Replacing residues in a minibinder against a ketosteroid isomerase homolog

The starting design is an 82-residue minibinder that meets its target through an N-terminal loop and two helices. The target is a ketosteroid isomerase homolog from Parafilimonas, possibly just one domain of it. All structures and binding outcomes here are predictions from a computer model, and none has been measured in the laboratory.

Target sequence: MLMAATVNAAFSQNDDKANVLAVERNVADAFSKHSIPTLLAIFTDDATIITPSGQLITKQQLQHRAQPINGLTLSDMQVKIKGNIAIVTGMQTETGKDASGGPYSLKSYFTDVLERKNGAWLITASQATPVQ

Starting design: SSKVKTFKGTPDERGEFRFKILTGQYEVAKEELASGELSPEERKAAEEFLEILMADLEKIAKEVKDPELAKRLAATVAELKK

Here is the predicted structure of the unmutated complex.
């Protein structure tokens, strides 16, 4: 009985980390495929997003920012679960075309805060800081 | 122009990099507004996003130190406001 409870608790936290990582991969996929409904569903309604350019925007504004982006990849992710809050850090690389039609690649460190609501993990805060 | 641009170099070079990306975002959001395809909520969000973008573009144009670059960026800002 005691051993089974310990195993279930460890398995539950491993499921939470896997679920949080899946949310992050869904963000990258939504950007790369221009899936606006998916993108909006991943964030809480009151989510705050600080872009690599330092803009503070809503998820509704993010859908317009996403249009010119060709791809987003995430790497080096670390996940910390603190009850119903998760903190993810990692590296993101945004690609697209600028106003001159030229390709760009923008690497940033990011931090996302997720909250668990009704059995699902949603991003409630996001910030990226560009790096050289 | 075919080479991939990155966030590197002097503060002015990094500023111009940001400026060009933000200008592209501005132009796409304006195109979305002109399309007639946005819901009222999407239209409001896009209009507010254009205001955020314009404020950032104006700030960058004022912060760059090279006078020739500043003049070019200011001219782009003026054109976008038309």
């Amino acid at each position: 009985m005691l051993m089974a409870a310990t195993v279930n608790a460890a398995f539950s936290q491993n499921d939470d980390k896997a679920n949080v990582l899946a949310v992050e991969r869904n963000v990258a996929d939504a950007f790369s495929k221009h899936s606006i409904p998916t993108l909006l569903a991943i964030f809480t309604d009151d989510a705050t997003i600080i872009t690599p350019s330092g803009q503070l925007i809503t998820k509704q504004q993010l859908q317009h920012r996403a249009q010119p982006i060709n791809g987003l990849t995430l790497s080096d992710m670390q996940v910390k679960i603190k009850g119903n809050i998760a903190i993810v850090t990692g590296m993101q690389t945004e690609t697209g075309k600028d106003a001159s039609g030229g390709p760009y690649s923008l690497k940033s460190y990011f931090t996302d805060v997720l909250e668990r609501k009704n059995g699902a993990w949603l991003i409630t805060a996001s910030q990226a800081t560009p790096v050289q | 122009s075919s080479k991939v641009k990155t966030f590197k170099g002097t503060p002015d070079e990094r500023g111009e990099f940001r400026f060009k990306i933000l200008t592209g975002q501005y132009e796409v959001a304006k195109e979305e507004l002109a399309s007639g395809e946005l819901s009222p909520e999407e239209r409001k969000a896009a209009e507010e996003f254009l205001e955020i973008l314009m404020a950032d573009l104006e700030k960058i144009a004022k912060e760059v130190k090279d006078p020739e670059l500043a003049k070019r960026l200011a001219a782009t800002v003026a054109e976008l406001k038309k």

The binder's N-terminal loop runs along a target strand, with K5 making backbone hydrogen bonds to the target's P103 and S105. Helix 1 reaches from the target's Y104 and L106 across to Q67 and P68, while helix 2 lies against the target helix carrying Q60, Q61, H64 and R65. Each candidate makes one replacement in the template, meaning the best design so far, and is compared with it.

The first candidate carries Q25E, and predicted affinity falls. The glutamine in helix 1 only grazes the target's Q55, R65 and P68. Glutamate forms a salt bridge with R65, but also brings its negative charge close to the target's E94. That repulsion may outweigh the new attraction, so a salt bridge has to be judged together with its neighbors. The template keeps Q25.

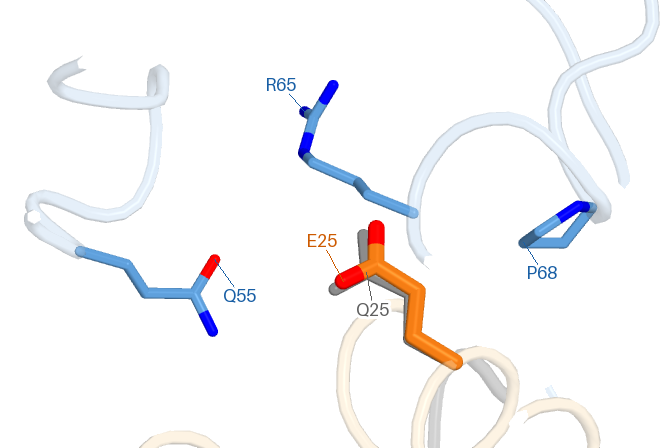
Q25E beside the target's Q55, R65 and P68, with the old side chain gray, the new one orange and target residues blue. Each close-up shows one of several predicted models, with close polar atoms joined by dashes; a bond that most other predictions lack is treated as absent in the text.

With I21Y, also in helix 1, predicted affinity is about the same. Isoleucine rests against the target's Y104. The larger tyrosine also reaches S53, E94 and L106 and hydrogen bonds to R65 and E94, while the binder's T6 and Q25 settle against the target's Q132 and P68. Perhaps the cost of stripping water from polar groups cancels what these contacts offer. I21 stays.

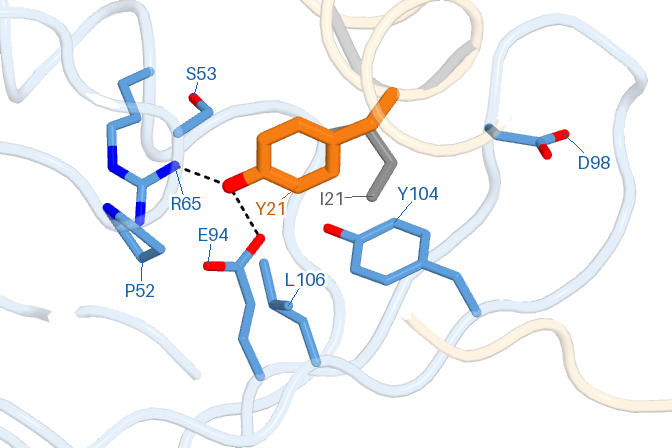
I21Y among the target's P52, S53, R65, E94, D98, Y104 and L106.

F7Y, in the N-terminal loop, leaves predicted affinity essentially unchanged. Both rings lie against the target's L106 and P130, and the added hydroxyl finds no hydrogen-bonding partner on the target. The ring they share seems to be the useful part, and the template retains phenylalanine.

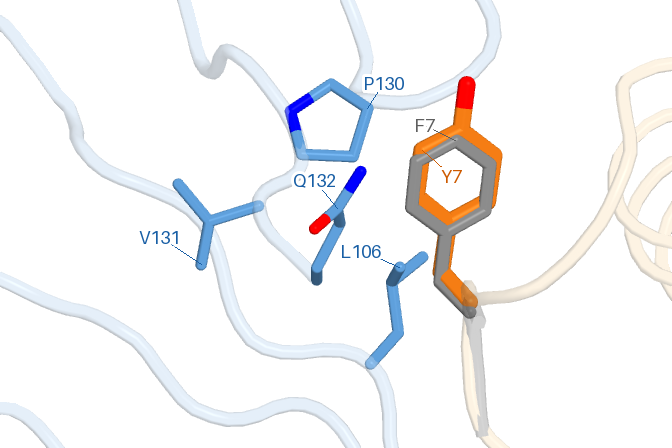
F7Y with the target's L106, P130, V131 and Q132.

At the same position, F7I is computed to be unfavorable. Isoleucine gives up the packing on the target's L106 and P130 and merely brushes S105, V131 and Q132. The binder's F17 loses its hold on L106 too. Being hydrophobic is apparently not enough here: a short, branched side chain seems unable to cover the surface that an aromatic ring does. F7 remains.

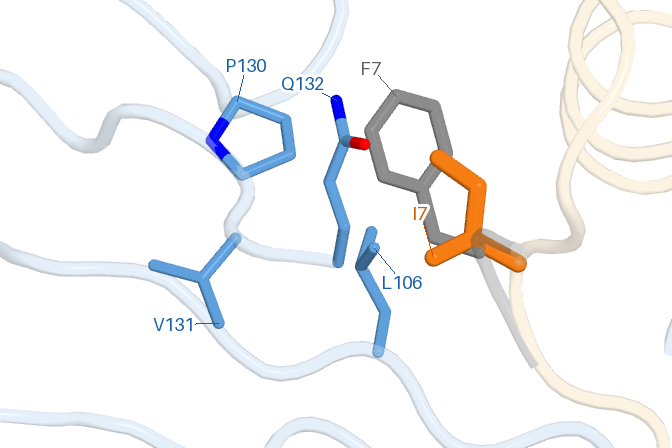
F7I with the target's L106, P130, V131 and Q132.

The next candidate carries Q25M, and predicted affinity decreases sharply. Glutamine has only slight contact with the target's Q55, R65 and P68, yet with methionine the binder cannot be placed on the target with any confidence, leaving no contacts to interpret. Taken with the glutamate result, this tentatively suggests that the site suits a polar but uncharged side chain. Q25 is kept.

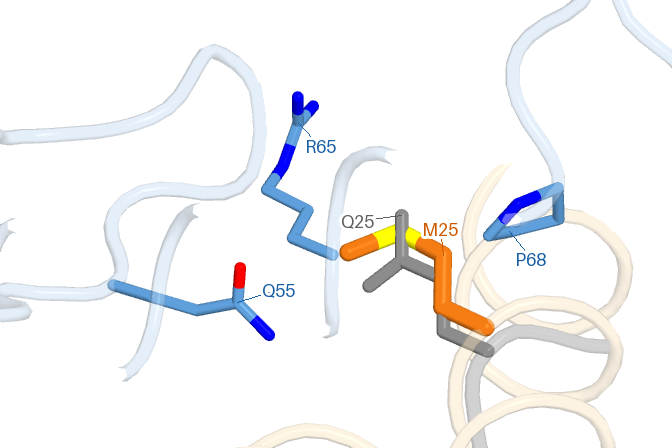
Q25M, laid onto the earlier design's pose, near the target's Q55, R65 and P68.

With K8S in the N-terminal loop, predicted affinity rises. Lysine and serine each make only glancing contact with the target's Q132, so the contacts do not explain the gain. An effect on the shape of the loop is possible, but that is conjecture. This candidate becomes the template.

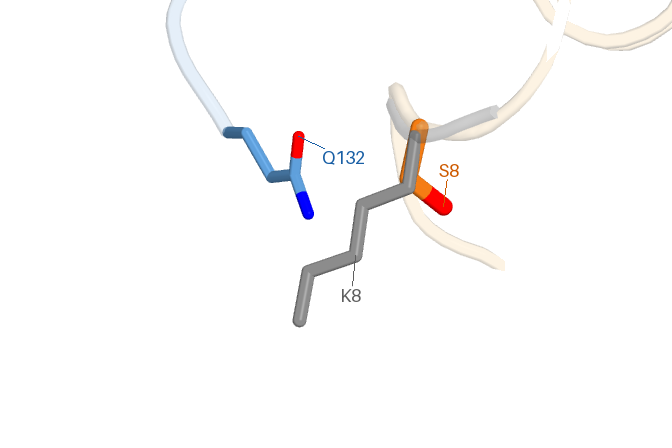
K8S next to the target's Q132.

V4L, earlier in that loop, is computed to be unfavorable. Leucine lies against the same target residues as valine: P103, Y104 and S105. The contacts give no clear cause, although the longer side chain may fit less comfortably next to the backbone pairing made by the binder's K5. Valine stays.

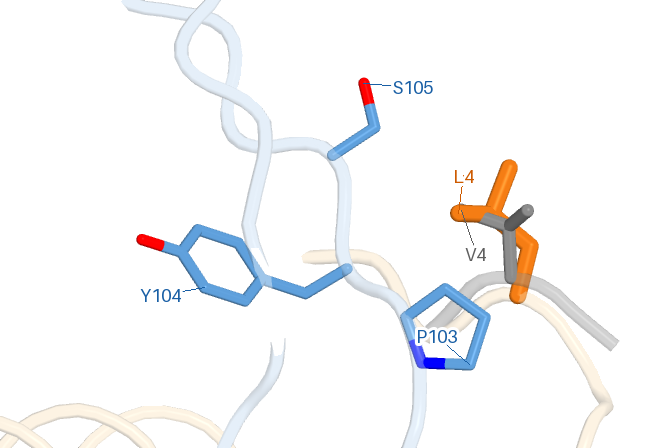
V4L against the target's P103, Y104 and S105.

F7Y returns, now on the template containing S8, and predicted affinity holds roughly steady. Tyrosine keeps phenylalanine's contacts with the target's L106 and P130 and extends to V131. The position appears to accept either aromatic ring, with little to be had from the extra reach. The replacement is not carried forward.

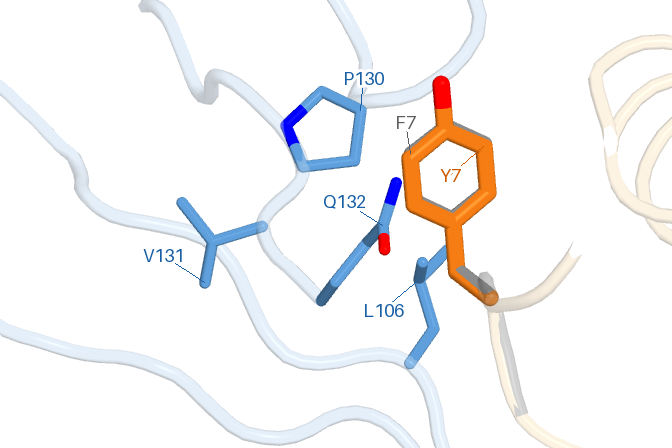
F7Y with the target's L106, P130, V131 and Q132.

For E27D in helix 1, the computed effect is about neutral. Glutamate and the shorter aspartate both sit at the fringe of the interface, scarcely meeting the target's A99. With the charge preserved and so little contact at stake, the target probably has no means of telling them apart. E27 remains.

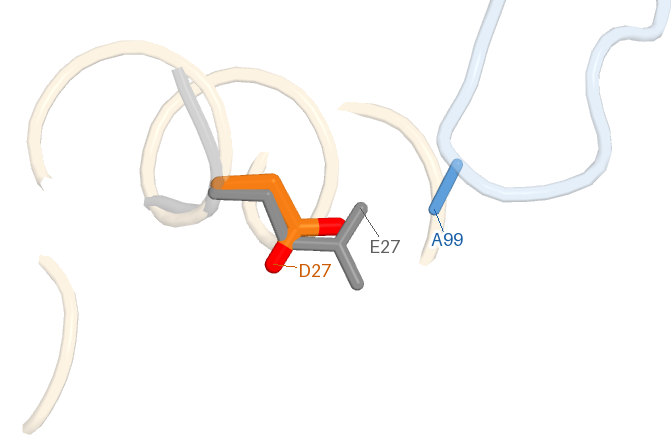
E27D near the target's A99.

Predicted affinity increases with R18M, in helix 1. Arginine hydrogen bonds to the backbone of the target's S53 in the starting design, but in the current template it only skims that residue. Methionine settles against both S53 and L106. Nearby, the binder's F7 gains contact with the target's V131, and the binder's L22 regains contact with S53. A flexible, nonpolar side chain plausibly completes the hydrophobic cluster that the binder's F7 and F17 form around L106. The new template carries both S8 and M18.

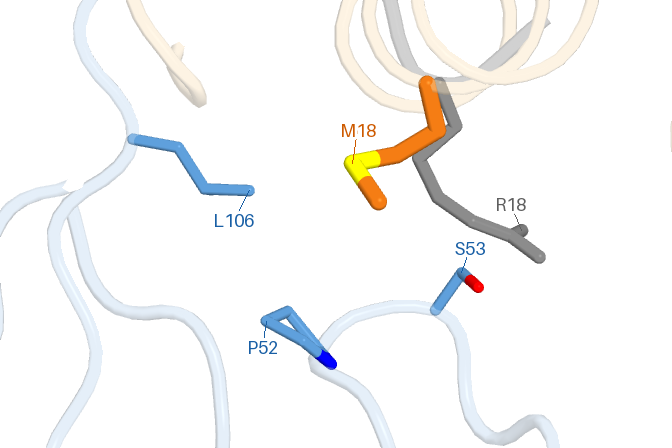
R18M with the target's P52, S53 and L106.

When E27D is made on this template, predicted affinity hardly moves. Either acid again has only a marginal contact with the target's A99, which supports the view that side-chain length matters little at this edge. The template keeps glutamate.

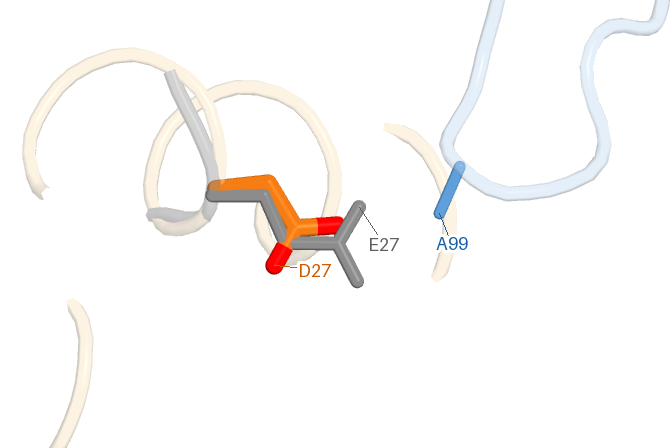
E27D beside the target's A99.

The candidate with V4A shows no appreciable change in predicted affinity. Alanine holds on to the target's P103 and Y104 but no longer reaches S105. Since shrinking valine is tolerated and enlarging it to leucine is not, this loop position seems to call for a compact side chain. V4 is retained.

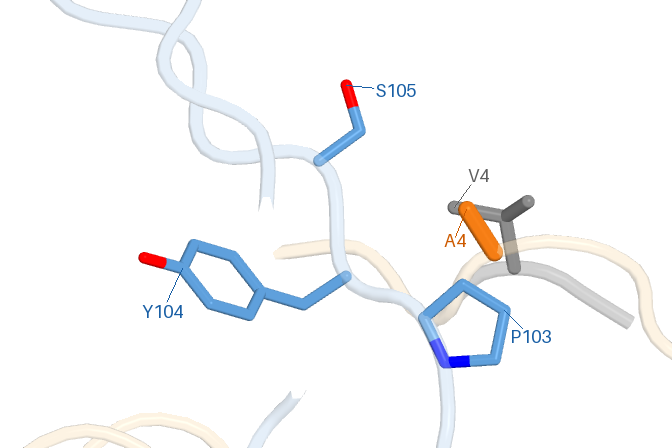
V4A against the target's P103, Y104 and S105.

With M18Q, predicted affinity decreases. Glutamine still rests on the target's S53 and adds hydrogen bonds to it and to the backbone of P52, but it loses methionine's contact with L106. The binder's A45 also parts from the target's Q61. Arginine and glutamine both lack the packing on L106 and both trail methionine, which suggests that covering this leucine is worth more than polar bonds to the adjacent loop. M18 stays.

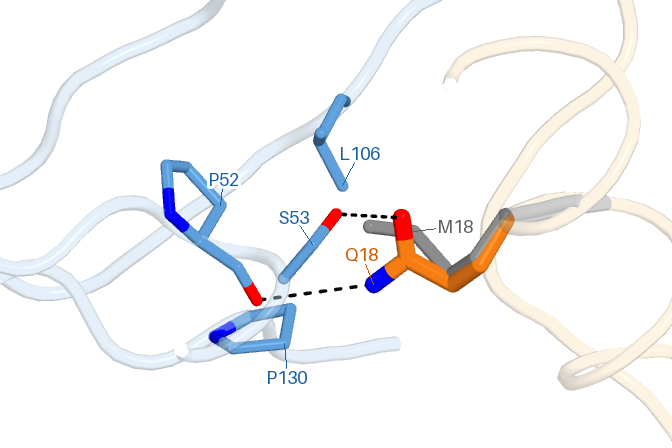
M18Q with the target's P52, S53, L106 and P130.

Predicted affinity falls for T6N, in the N-terminal loop. Threonine and asparagine both have only faint contact with the target's S105, so the contacts leave the result unexplained. Threonine generally favors an extended backbone more than asparagine does, which might help the neighboring K5 pair with the target strand. The template keeps T6.

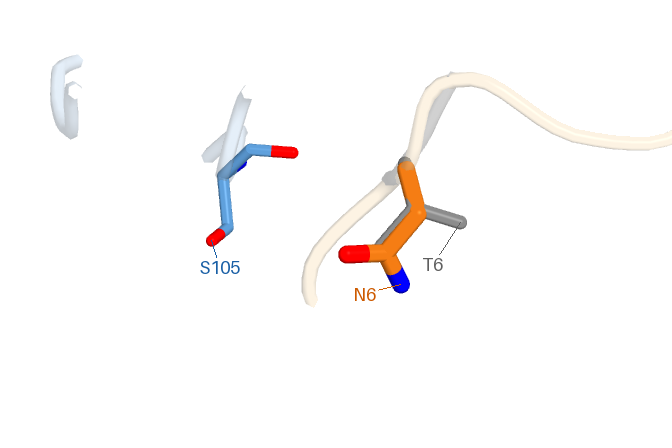
T6N near the target's S105.

In helix 1, K20L is computed to be unfavorable. Leucine, like lysine, lies against the target's D98 and keeps the backbone hydrogen bond with A99, although farther away the binder's A45 loses contact with the target's Q61. The local contacts do not account for the decline. A positive charge may simply be a better neighbor for the acidic D98, even without a salt bridge. Lysine is retained.

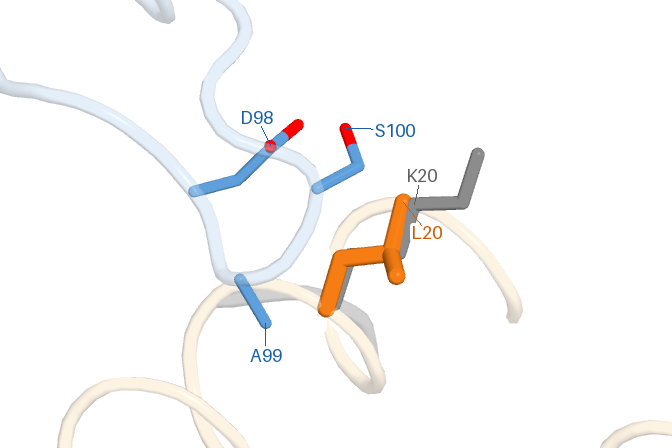
K20L with the target's D98, A99 and S100.

A46L, in helix 2, leaves predicted affinity about level. Alanine sits against the target's H64 and hydrogen bonds to it through the backbone, whereas leucine keeps only the packing. The binder's L38 and E42 lose their contacts with H64 and its V28 leaves the target's Q67, while its A45 gains a backbone hydrogen bond to the target's Q61. The added bulk seems to trade one arrangement for another of similar worth. A46 remains.

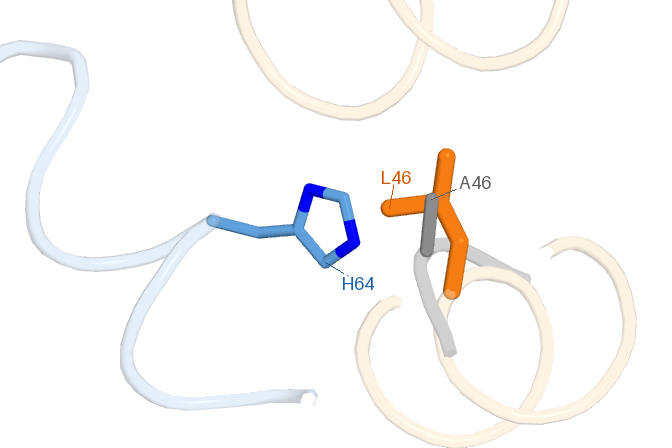
A46L against the target's H64.

With F49E, also in helix 2, predicted affinity falls steeply. Phenylalanine is nestled among the target's I57, Q61, H64 and R65. Glutamate keeps contact with Q61 and R65 and forms a salt bridge with the latter, but abandons I57 and H64. Elsewhere, the binder's Q25 and D56 pick up contacts with the target's R65 and Q55, while its E32 and A45 lose their packing on Q67 and Q61. The likely lesson is that an ion pair cannot replace a broad ring filling this space. F49 is kept.

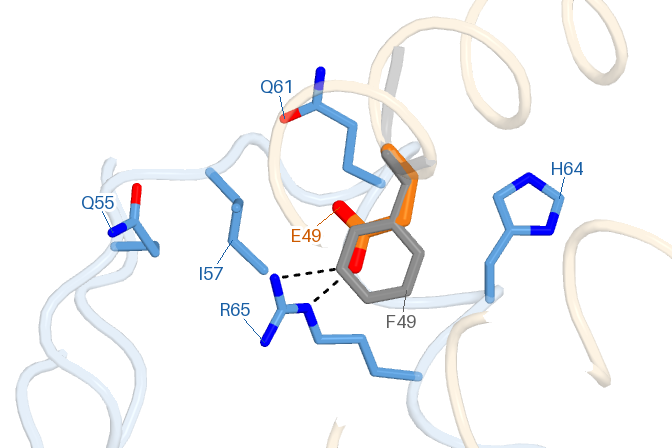
F49E among the target's Q55, I57, Q61, H64 and R65.

The best design overall is therefore the template carrying K8S and R18M. Its predicted affinity is far higher than that of the starting design, and its interface is modelled with confidence.

Final design: SSKVKTFSGTPDERGEFMFKILTGQYEVAKEELASGELSPEERKAAEEFLEILMADLEKIAKEVKDPELAKRLAATVAELKK

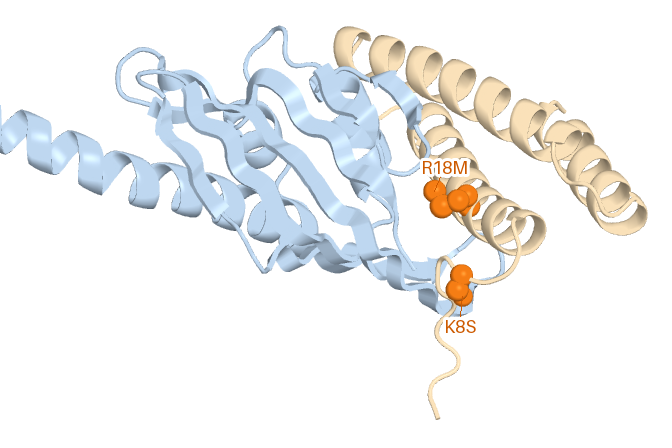
The whole final complex, with the target pale blue, the binder pale orange and the side chains that differ from the start as orange spheres.

For this target, the predictions favor nonpolar cover in two places. Around the target's L106 and P130, they favor an aromatic ring at binder position 7 and methionine at 18, alongside F17. Among the target's I57, Q61, H64 and R65, they favor phenylalanine over glutamate at binder position 49. The binder's N-terminal loop, held by the backbone bonds of K5, does best with a compact residue at 4, threonine at 6 and serine at 8, while helix 1 is best left with lysine at 20 and glutamine at 25. Positions 21, 27 and 46 tolerate the replacements tried, without gain.

The predictions argue against acids at binder positions 25 and 49, despite their salt bridges to the target's R65, and strongly against methionine at 25. They also disfavor leucine at 4 or 20, asparagine at 6, isoleucine at 7, and trading the nonpolar contact at 18 for hydrogen bonds.